# Fitting a nanobody to the surface of YrbB

A surface that mixes charged and greasy side chains asks two things of a binder. Its hydrophobic patches need covering, while any charged group that loses water along the way needs a new polar partner. The site considered here, on the gammaproteobacterial protein YrbB, posed both problems: its helices displayed isoleucine, methionine and phenylalanine close to arginine and lysine, with a glutamate-bearing loop and polar strands alongside.

The target sequence, which may be one domain of the protein: MSDLFSIQFDKDAQLFRVSGELTLESASAVMAETETLFDTKSELDIDLAGVSRADSASLALLITWMRQAKQSEKTISFRNLPNQMRAIAGASGLDEFLPIQ

The starting nanobody (VHH): QVQLQESGGGLVQPGGSLRLSCAASGFTFSEEYMYWVRQAPEKGLEWVSTITSKGANTYYKESVKGRFTVSRDNAKNTLYLQMNSLKPEDAAQYYCATFIWENDALSGFYRGQGTQVTVSS

Co-folded model of the target and the binder:
């Protein structure tokens, strides 16, 4: 298990489950692991319920994933944003635009 | 510059249908994902649907899946939302929207003025 984060596809739920930390400290490792993780799916449903810590880097990661989806003609949505991430998105005005289930 | 103009809203009874249109200009429509979002009275904006640049893939909020169909005509720079089996909870101001990307970076987010959908008997 990663000390900082985990991202795994849940086949039964058809969701990518994210847990751990989405922070400035973990962002590079998260980006590296997700570089190819989404390759086999055309519909990316990202469950963030397991995120335990988030800072402004978490929002940048969501935008990066949206960019990756766009480059590959994939759809993407987000579920169960923790209150900390909702607050960050709201402060940036992006909560109105994110595809949130 | 970027302009999005929604039309097609109106008053319908529960179970009825409406087709919304969104005319787009000021950007390369065929290169951008398009979105439908809505806002009910005293509520925040709510994402409804996404369609990819070429229209190859679509995605929907669970509460509208199976009832709404998003489509686009890239030759006419027009986005559509076919809404069937409308429910009172679908009543809202509907907006089309897009993210504009420049050199793989988010440059901006835009939406139109909206069109009103009212569902009542």
């Amino acid at each position: 298990m990663s000390d900082l984060f985990s991202i795994q596809f849940d086949k039964d739920a058809q969701l990518f489950r994210v847990s751990g930390e989405l922070t400035l400290e973990s962002a590079s490792a998260v980006m590296a692991e997700t570089e190819t993780l989404f390759d086999t799916k055309s519909e990316l449903d990202i469950d963030l319920a397991g995120v335990s810590r988030a800072d402004s880097a978490s929002l940048a990661l969501l935008i990066t994933w949206m960019r990756q989806a766009k480059q590959s003609e994939k759809t993407i949505s987000f579920r169960n944003l923790p209150n900390q991430m909702r607050a960050i998105a709201g402060a940036s005005g992006l909560d109105e635009f994110l595809p949130i289930q | 510059q970027v302009q999005l103009q929604e039309s097609g809203g109106g008053l319908v009874q529960p179970g009825g249908s409406l087709r919304l249109s969104c005319a787009a200009s000021g950007f390369t429509f065929s290169e951008e994902y398009m979105y439908w979002v809505r806002q009910a009275p005293e509520k925040g904006l709510e994402w409804v649907s996404t369609i990819t640049s070429k229209g190859a893939n679509t995605y929907y909020k669970e509460s509208v899946k199976g009832r709404f169909t998003v489509s686009r005509d890239n030759a006419k720079n027009t986005l559509y939302l076919q809404m069937n089996s409308l429910k009172p909870e679908d009543a809202a101001q509907y907006y089309c929207a897009t993210f504009i990307w420049e050199n793989d970076a988010l440059s901006g987010f835009y939406r139109g003025q909206g069109t009103q959908v009212t569902v009542s008997s």

Residues are numbered sequentially along each chain, without an antibody numbering scheme. All structures and outcomes here were computed predictions, untested by experiment.

In the starting model, the nanobody's first binding loop, CDR1, met target Lys70 and the loop after it. CDR2 gathered around target Glu73 and reached the strands, CDR3 lay against the helices, and framework residues touched the target's C-terminal end. Each trial made one replacement in the best design so far, called the reference, and was judged against it.

Trial 1. Tyr33Asn replaced a CDR1 ring that lay against target Lys70, Glu73 and Lys74 and hydrogen-bonded to the backbone of Ala69 and Lys74. The predicted direction for binding was steeply downward. The variant could not be placed on the target with confidence. Asparagine can form hydrogen bonds, but it was probably too small to fill the space the ring had occupied.

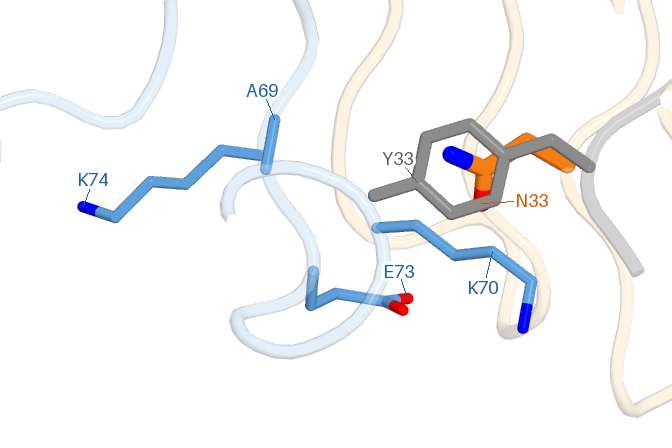
Tyr33Asn, with the old side chain in gray, the new one in orange, and target Ala69, Lys70, Glu73 and Lys74 in blue. Only one of the repeated predictions is pictured each time, with dashes for its possible hydrogen bonds; a bond that most other predictions lack is treated as absent in the text.

Trial 2. Tyr33Phe removed only the hydroxyl, the group through which this side chain could bond to the target backbone. Predicted binding strength seemed level with the reference, so tyrosine stayed. Phenylalanine lost the hydrogen bonds but rested against target Ala69, Lys70, Glu73 and Lys74. Binder Trp47 and Thr52 gained contacts with target Ser77 and Lys74, respectively, while binder Tyr59 lost its hydrogen bond to Ser77. The ring apparently mattered more than its hydroxyl.

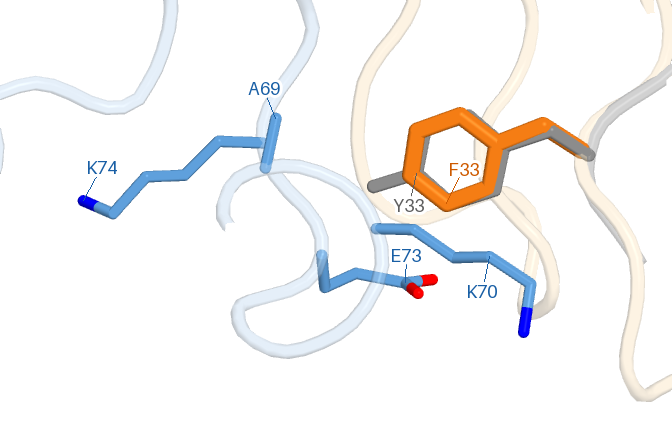
Tyr33Phe beside target Ala69, Lys70, Glu73 and Lys74.

Trial 3. Glu102Arg reversed the charge of a CDR3 residue that had no lasting contact with the target. Grafting it onto the reference improved the modelled grip, and it was carried forward. Arginine found no steady partner either, and binder Tyr59 lost its hydrogen bond to target Ser77, so the contacts did not explain the gain. Longer-range electrostatics or a shift in loop shape may have contributed.

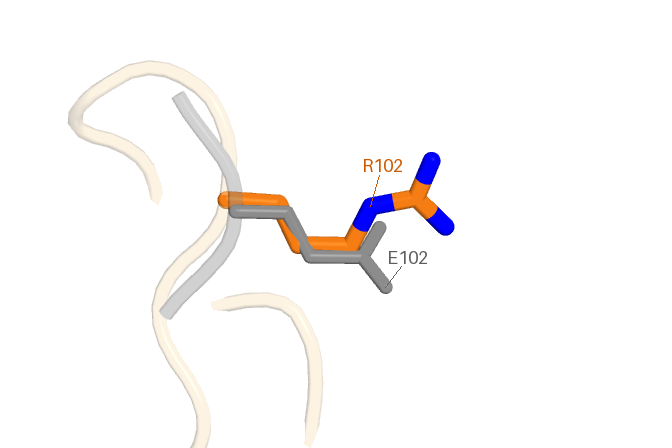
Glu102Arg, with no target residue near enough to be drawn.

Trial 4. Thr52Leu changed a CDR2 threonine that touched target Glu73 and hydrogen-bonded to it. The variant was predicted to bind far worse, and no reliable arrangement of the complex emerged. Leucine is larger and has no hydroxyl, so it may have crowded the glutamate while taking away a polar partner.

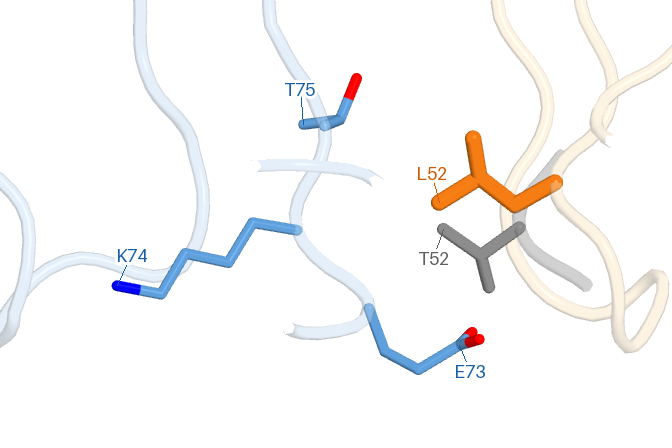
Thr52Leu next to target Glu73, Lys74 and Thr75.

Trial 5. Tyr35Leu replaced a CDR1 tyrosine that only grazed target Met66. Computed binding moved sharply downward, and the variant's position on the target was uncertain. So faint a contact hardly accounted for the loss. The tyrosine may instead have supported the nanobody's own binding loops.

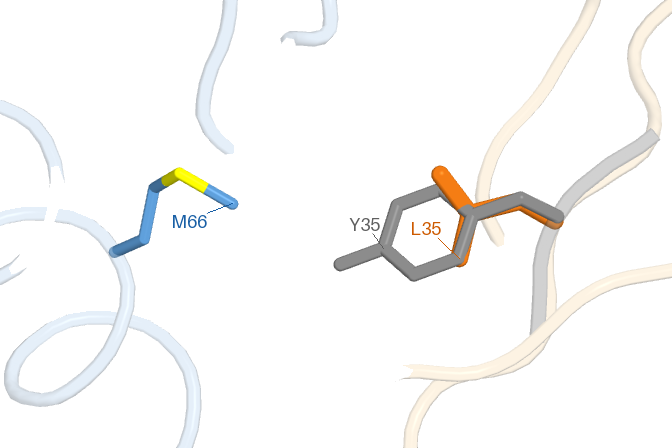
Tyr35Leu shown with target Met66.

Trial 6. Ala56Gly removed the methyl group from a CDR2 residue that rested against target Glu73. Modelled binding strength looked about equal to that of the reference, which kept alanine. Glycine only brushed the glutamate, suggesting that the methyl contact had been worth little.

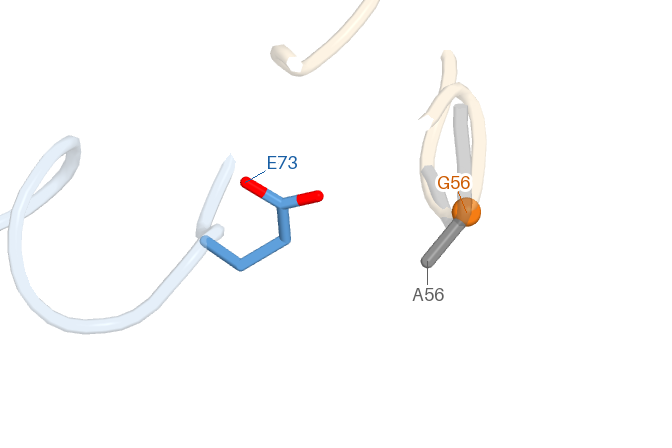
Ala56Gly near target Glu73.

Trial 7. Asp104Trp changed a CDR3 aspartate that leaned on target Arg67, made a backbone hydrogen bond with it, and also hydrogen-bonded to target Gln71. The replacement loosened the predicted grip. The modelled complex was too uncertain for new contacts to be read. A small acid plausibly suited this polar, positively charged stretch of helix better than a large neutral ring did.

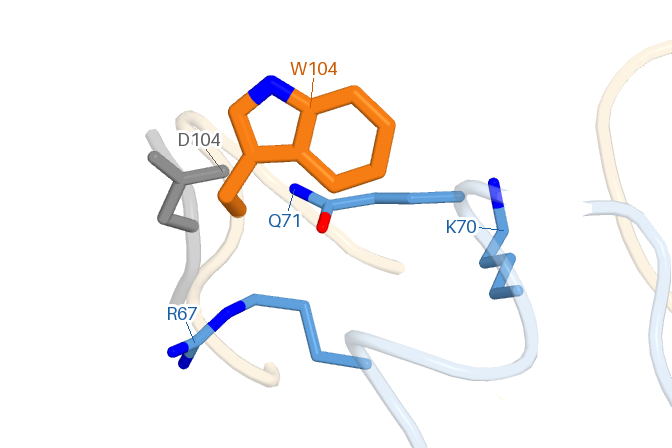
Asp104Trp alongside target Arg67, Lys70 and Gln71.

Trial 8. Asp104Thr put a small, neutral, polar side chain at the same position beside target Arg67 and Gln71. This variant was expected to bind worse than the reference. Threonine kept the packing and the backbone hydrogen bond with Arg67 but lacked the bond to Gln71. Similar size was evidently not enough, which pointed to a role for the carboxylate.

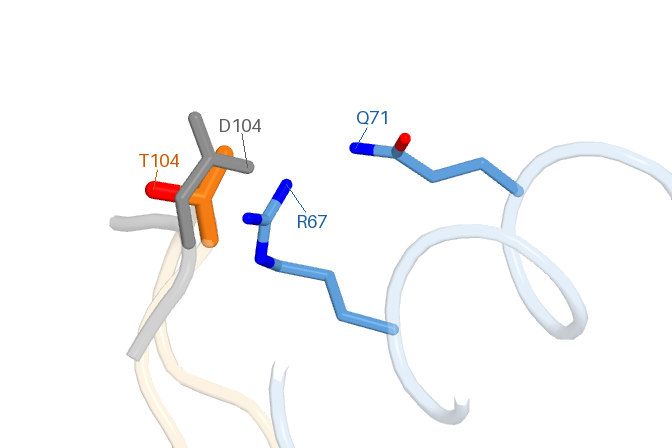
Asp104Thr with target Arg67 and Gln71.

Trial 9. Asp104Tyr offered target Arg67 and Gln71 a hydroxyl-tipped ring in place of the aspartate that had touched them. The predicted effect on binding was downward. Like threonine, tyrosine held on to Arg67 and made no bond to Gln71. Aromatic rings can stack well against arginine, but any such benefit seemingly fell short of what the acid had supplied.

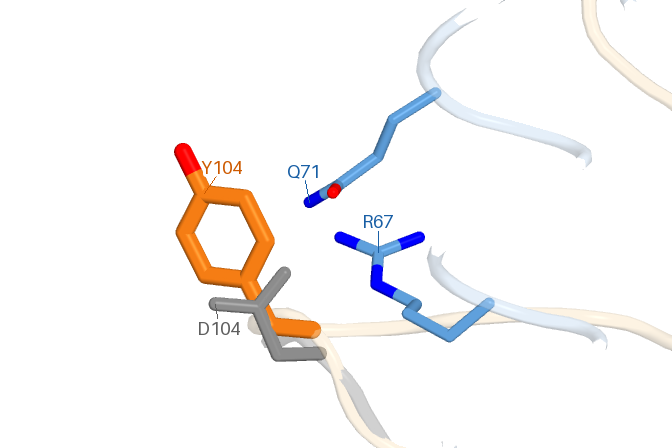
Asp104Tyr beside target Arg67 and Gln71.

Trial 10. Thr52Tyr exchanged the threonine bonded to target Glu73 for another hydroxyl-bearing residue. Computed binding strength appeared far lower than for the reference, with no trustworthy placement of the nanobody. Tyrosine carries its hydroxyl much farther from the backbone, so it probably could neither fit the space nor reproduce the bond.

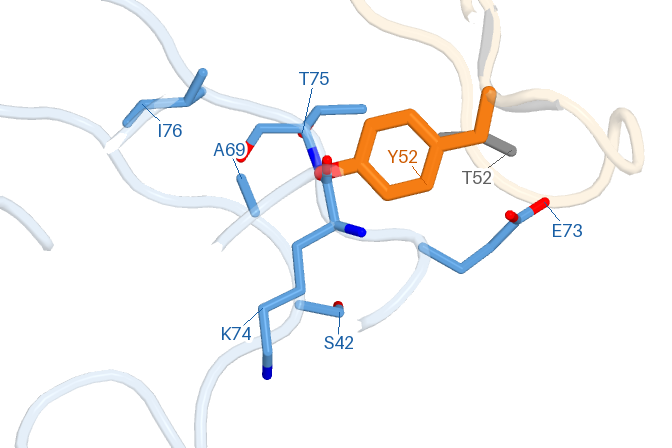
Thr52Tyr laid onto the earlier design's pose, with target Ser42, Ala69, Glu73, Lys74, Thr75 and Ile76.

Trial 11. Ala56Arg put a long, positive side chain where alanine had touched target Glu73. It left the predicted grip essentially unchanged and was not kept. Despite the opposite charges, arginine scarcely met the glutamate and formed no salt bridge. Together with the glycine result, this suggested a tolerant position at the rim of the interface.

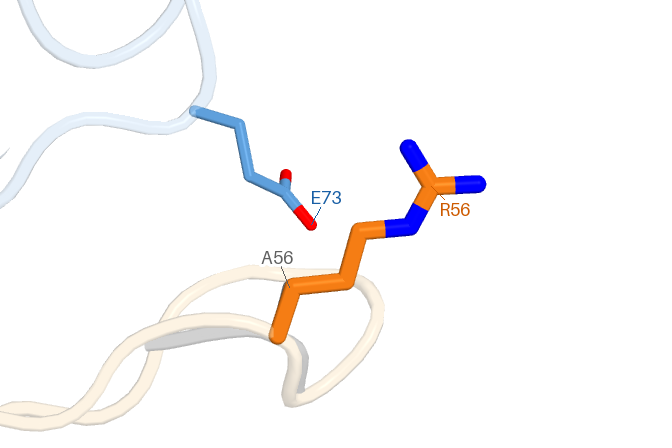
Ala56Arg shown with target Glu73.

Trial 12. Thr52Arg placed a positive charge at the position that lay against target Glu73 and hydrogen-bonded to it. The variant was predicted to bind far worse, and its binding geometry remained unresolved. Hydrophobic, aromatic and cationic replacements had now fared alike here. All were larger than threonine, making lack of room a likely cause, though loss of its well-placed hydroxyl fitted the results too.

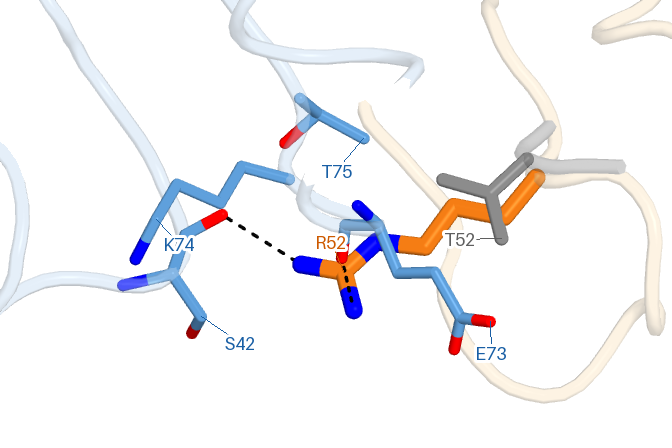
Thr52Arg among target Ser42, Glu73, Lys74 and Thr75.

Trial 13. Tyr33Ile introduced a branched aliphatic side chain where the reference's tyrosine lay along target Lys70, Glu73 and Lys74 and bonded to the backbone of Ala69, Glu73 and Lys74. Predicted binding went steeply down, and the model gave no dependable complex. Since phenylalanine had been tolerated and asparagine had not, the position seemed to need the reach and flat face of a ring, beyond simple hydrophobicity.

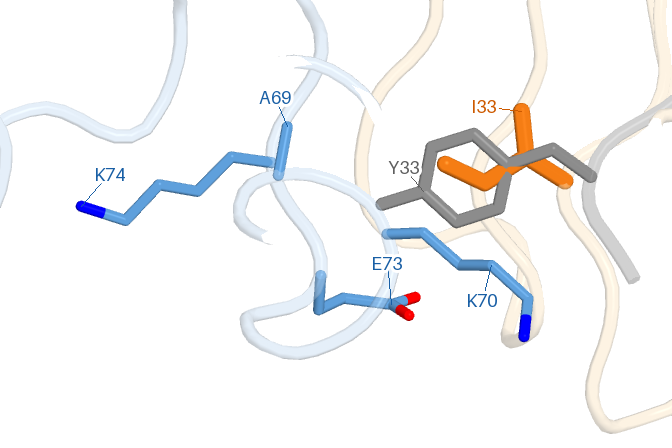
Tyr33Ile with target Ala69, Lys70, Glu73 and Lys74.

Trial 14. Gly55Lys added a long, positive side chain to a CDR2 residue that had only skimmed target Glu73. Predicted binding strength was far higher than for the reference, and this variant took its place. Lys55 lay against Glu73 and made a backbone hydrogen bond with it. Binder Ser53 also gained a hydrogen bond to that glutamate, while binder Lys54 stopped packing against it. Farther away, binder Ala97 met target Phe97. No salt bridge appeared, so the gain may have come from the loop settling more closely around the acid, perhaps helped by the added charge.

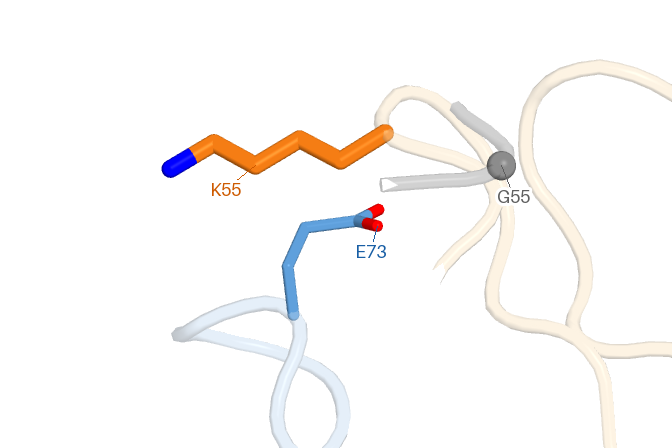
Gly55Lys next to target Glu73.

Trial 15. Asp104Tyr was repeated in the new reference, where the aspartate simply rested against target Arg67. Grafting it in loosened the modelled grip. Tyrosine kept that contact and added a backbone hydrogen bond to Arg67, and binder Tyr33 gained one to the backbone of target Glu73. However, binder Ala97 lost touch with target Phe97, as did binder Phe109 with target Gly93 and Leu94. Aspartate was preferred even without a bond to target Gln71, so its charge near Arg67 seemed the more consistent explanation.

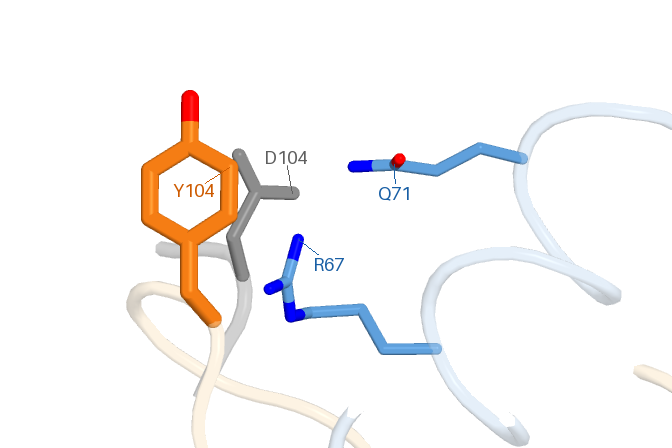
Asp104Tyr in close-up with target Arg67 and Gln71.

Trial 16. Glu31Tyr replaced a CDR1 acid whose only link to the target was a backbone hydrogen bond with Lys70. The variant was computed to bind far worse. That bond survived, so the local contacts did not explain the drop. Binder Ala97 again parted from target Phe97, and binder Phe109 from target Gly93 and Leu94. Losing the charge or adding the ring may have altered how the nanobody sat.

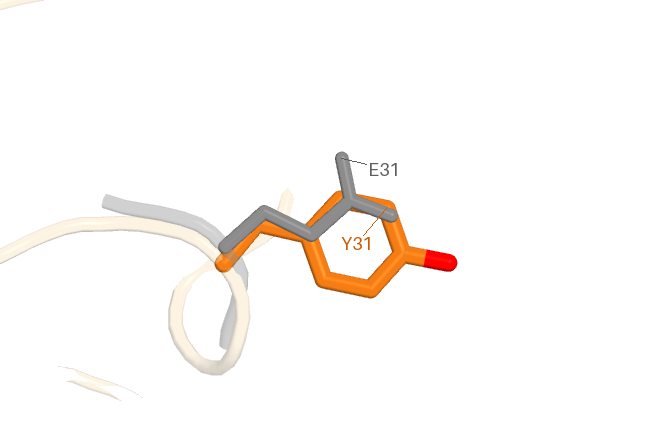
Glu31Tyr, with no target residue close enough to appear.

Trial 17. Phe99Leu put a smaller hydrophobic side chain in place of a CDR3 ring that contacted target Met66, Leu94 and Phe97. The predicted direction for binding was upward, and the replacement joined the reference. Leucine retained only the contact with target Phe97, so added packing could not explain the gain. A smaller, more flexible side chain perhaps fitted the patch with less strain.

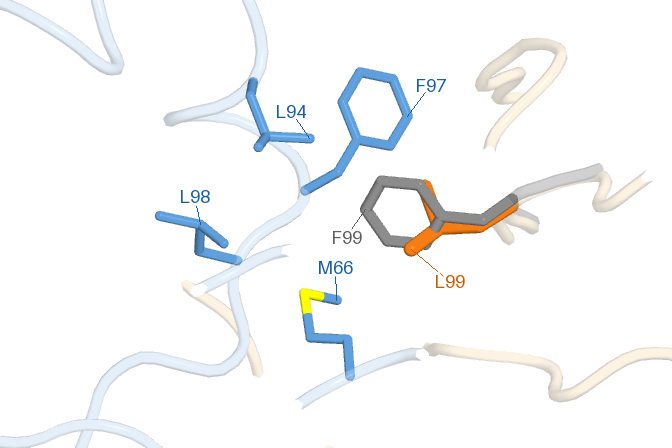
Binder Phe99Leu among target Met66, Leu94, Phe97 and Leu98.

Trial 18. Lys54Arg swapped one positive side chain for another at a CDR2 position that made a backbone hydrogen bond to target Glu73. Expected binding strength seemed on a par with the reference, and lysine stayed. Arginine made the same bond, probably because a main-chain interaction is little affected by so conservative an exchange.

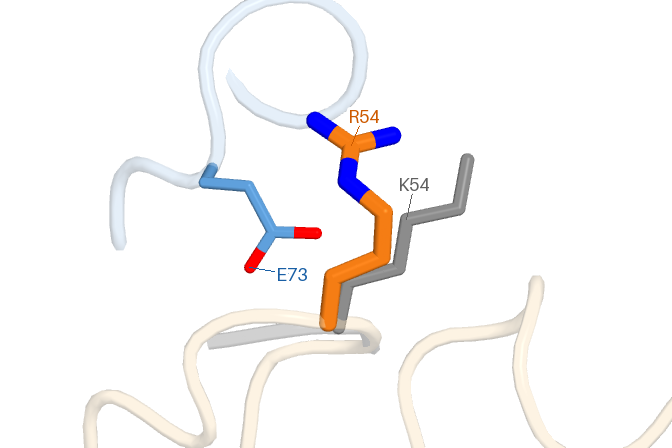
Lys54Arg beside target Glu73.

Trial 19. Glu32Trp replaced the CDR1 glutamate that formed a salt bridge with target Lys70. Adding it to the reference greatly loosened the predicted grip. Tryptophan lay against the lysine but could not pair with its charge. Binder Glu31 lost its backbone hydrogen bond to Lys70, and binder Asp104 and Leu106 lost contact with target Arg67 and Ile63, respectively. The salt bridge may have held both CDR1 and CDR3 against this helix, although the new bulk could also have pushed them off.

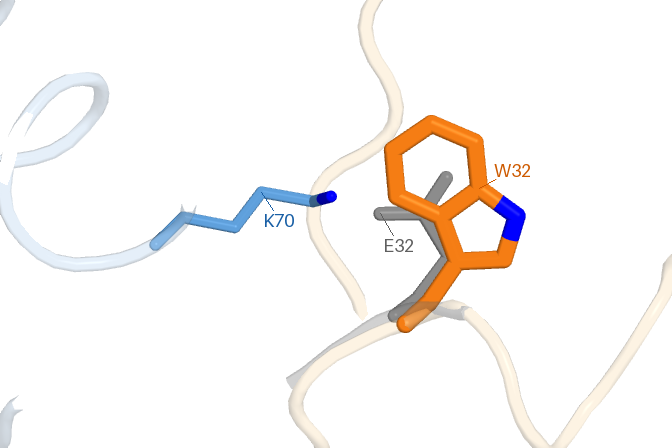
Glu32Trp shown with target Lys70.

The best design overall carried Gly55Lys + Phe99Leu + Glu102Arg. It was predicted to bind far better than the starting nanobody, and its interface was modelled with confidence.

Its sequence: QVQLQESGGGLVQPGGSLRLSCAASGFTFSEEYMYWVRQAPEKGLEWVSTITSKKANTYYKESVKGRFTVSRDNAKNTLYLQMNSLKPEDAAQYYCATLIWRNDALSGFYRGQGTQVTVSS

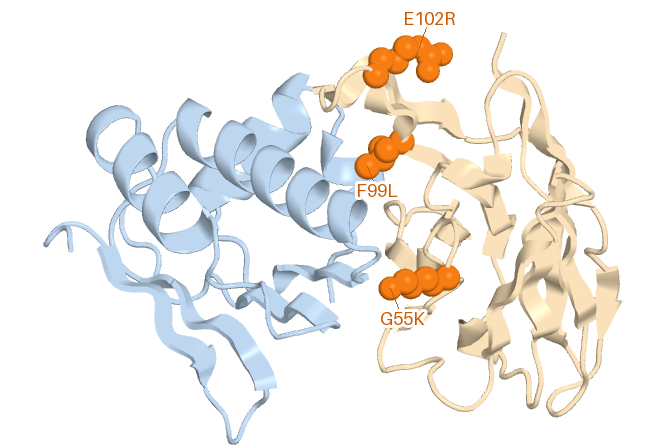
The whole final complex, with the target in pale blue, the nanobody in pale orange, and the side chains that differ from the start as orange spheres.

Taken together, the predictions favored a binder that cradled target Glu73 in hydrogen bonds from CDR2. That meant a small, hydroxyl-bearing threonine at binder position 52, a lysine in place of glycine at 55, and bonds from Ser53 and the loop backbone. Position 54 accepted lysine or arginine, and 56 tolerated both smaller and larger residues. In CDR1, the models preferred an aromatic ring at 33, with or without a hydroxyl, and tyrosine over leucine at 35.

Along the helix bearing target Arg67 and Lys70, the predictions favored keeping the binder's acids, Glu31, Glu32 and Asp104. Hydrophobic cover came from binder Leu99 and Phe109 on target Phe97, binder Trp101 on target Ile63 and Met66, and binder Leu106 on Ile63. Of these positions only 99 was varied, and there leucine was preferred to phenylalanine. Binder Tyr59 on the strands and the framework contacts at the target's C-terminal end also went untested. Arginine was favored over glutamate at binder position 102, despite having no steady partner.

The changes to avoid in the binder, by these predictions, were enlarging Thr52, removing the ring at position 33 or 35, and trading the acids at 31, 32 or 104 for neutral side chains, whether aromatic or, at 104, as small as threonine.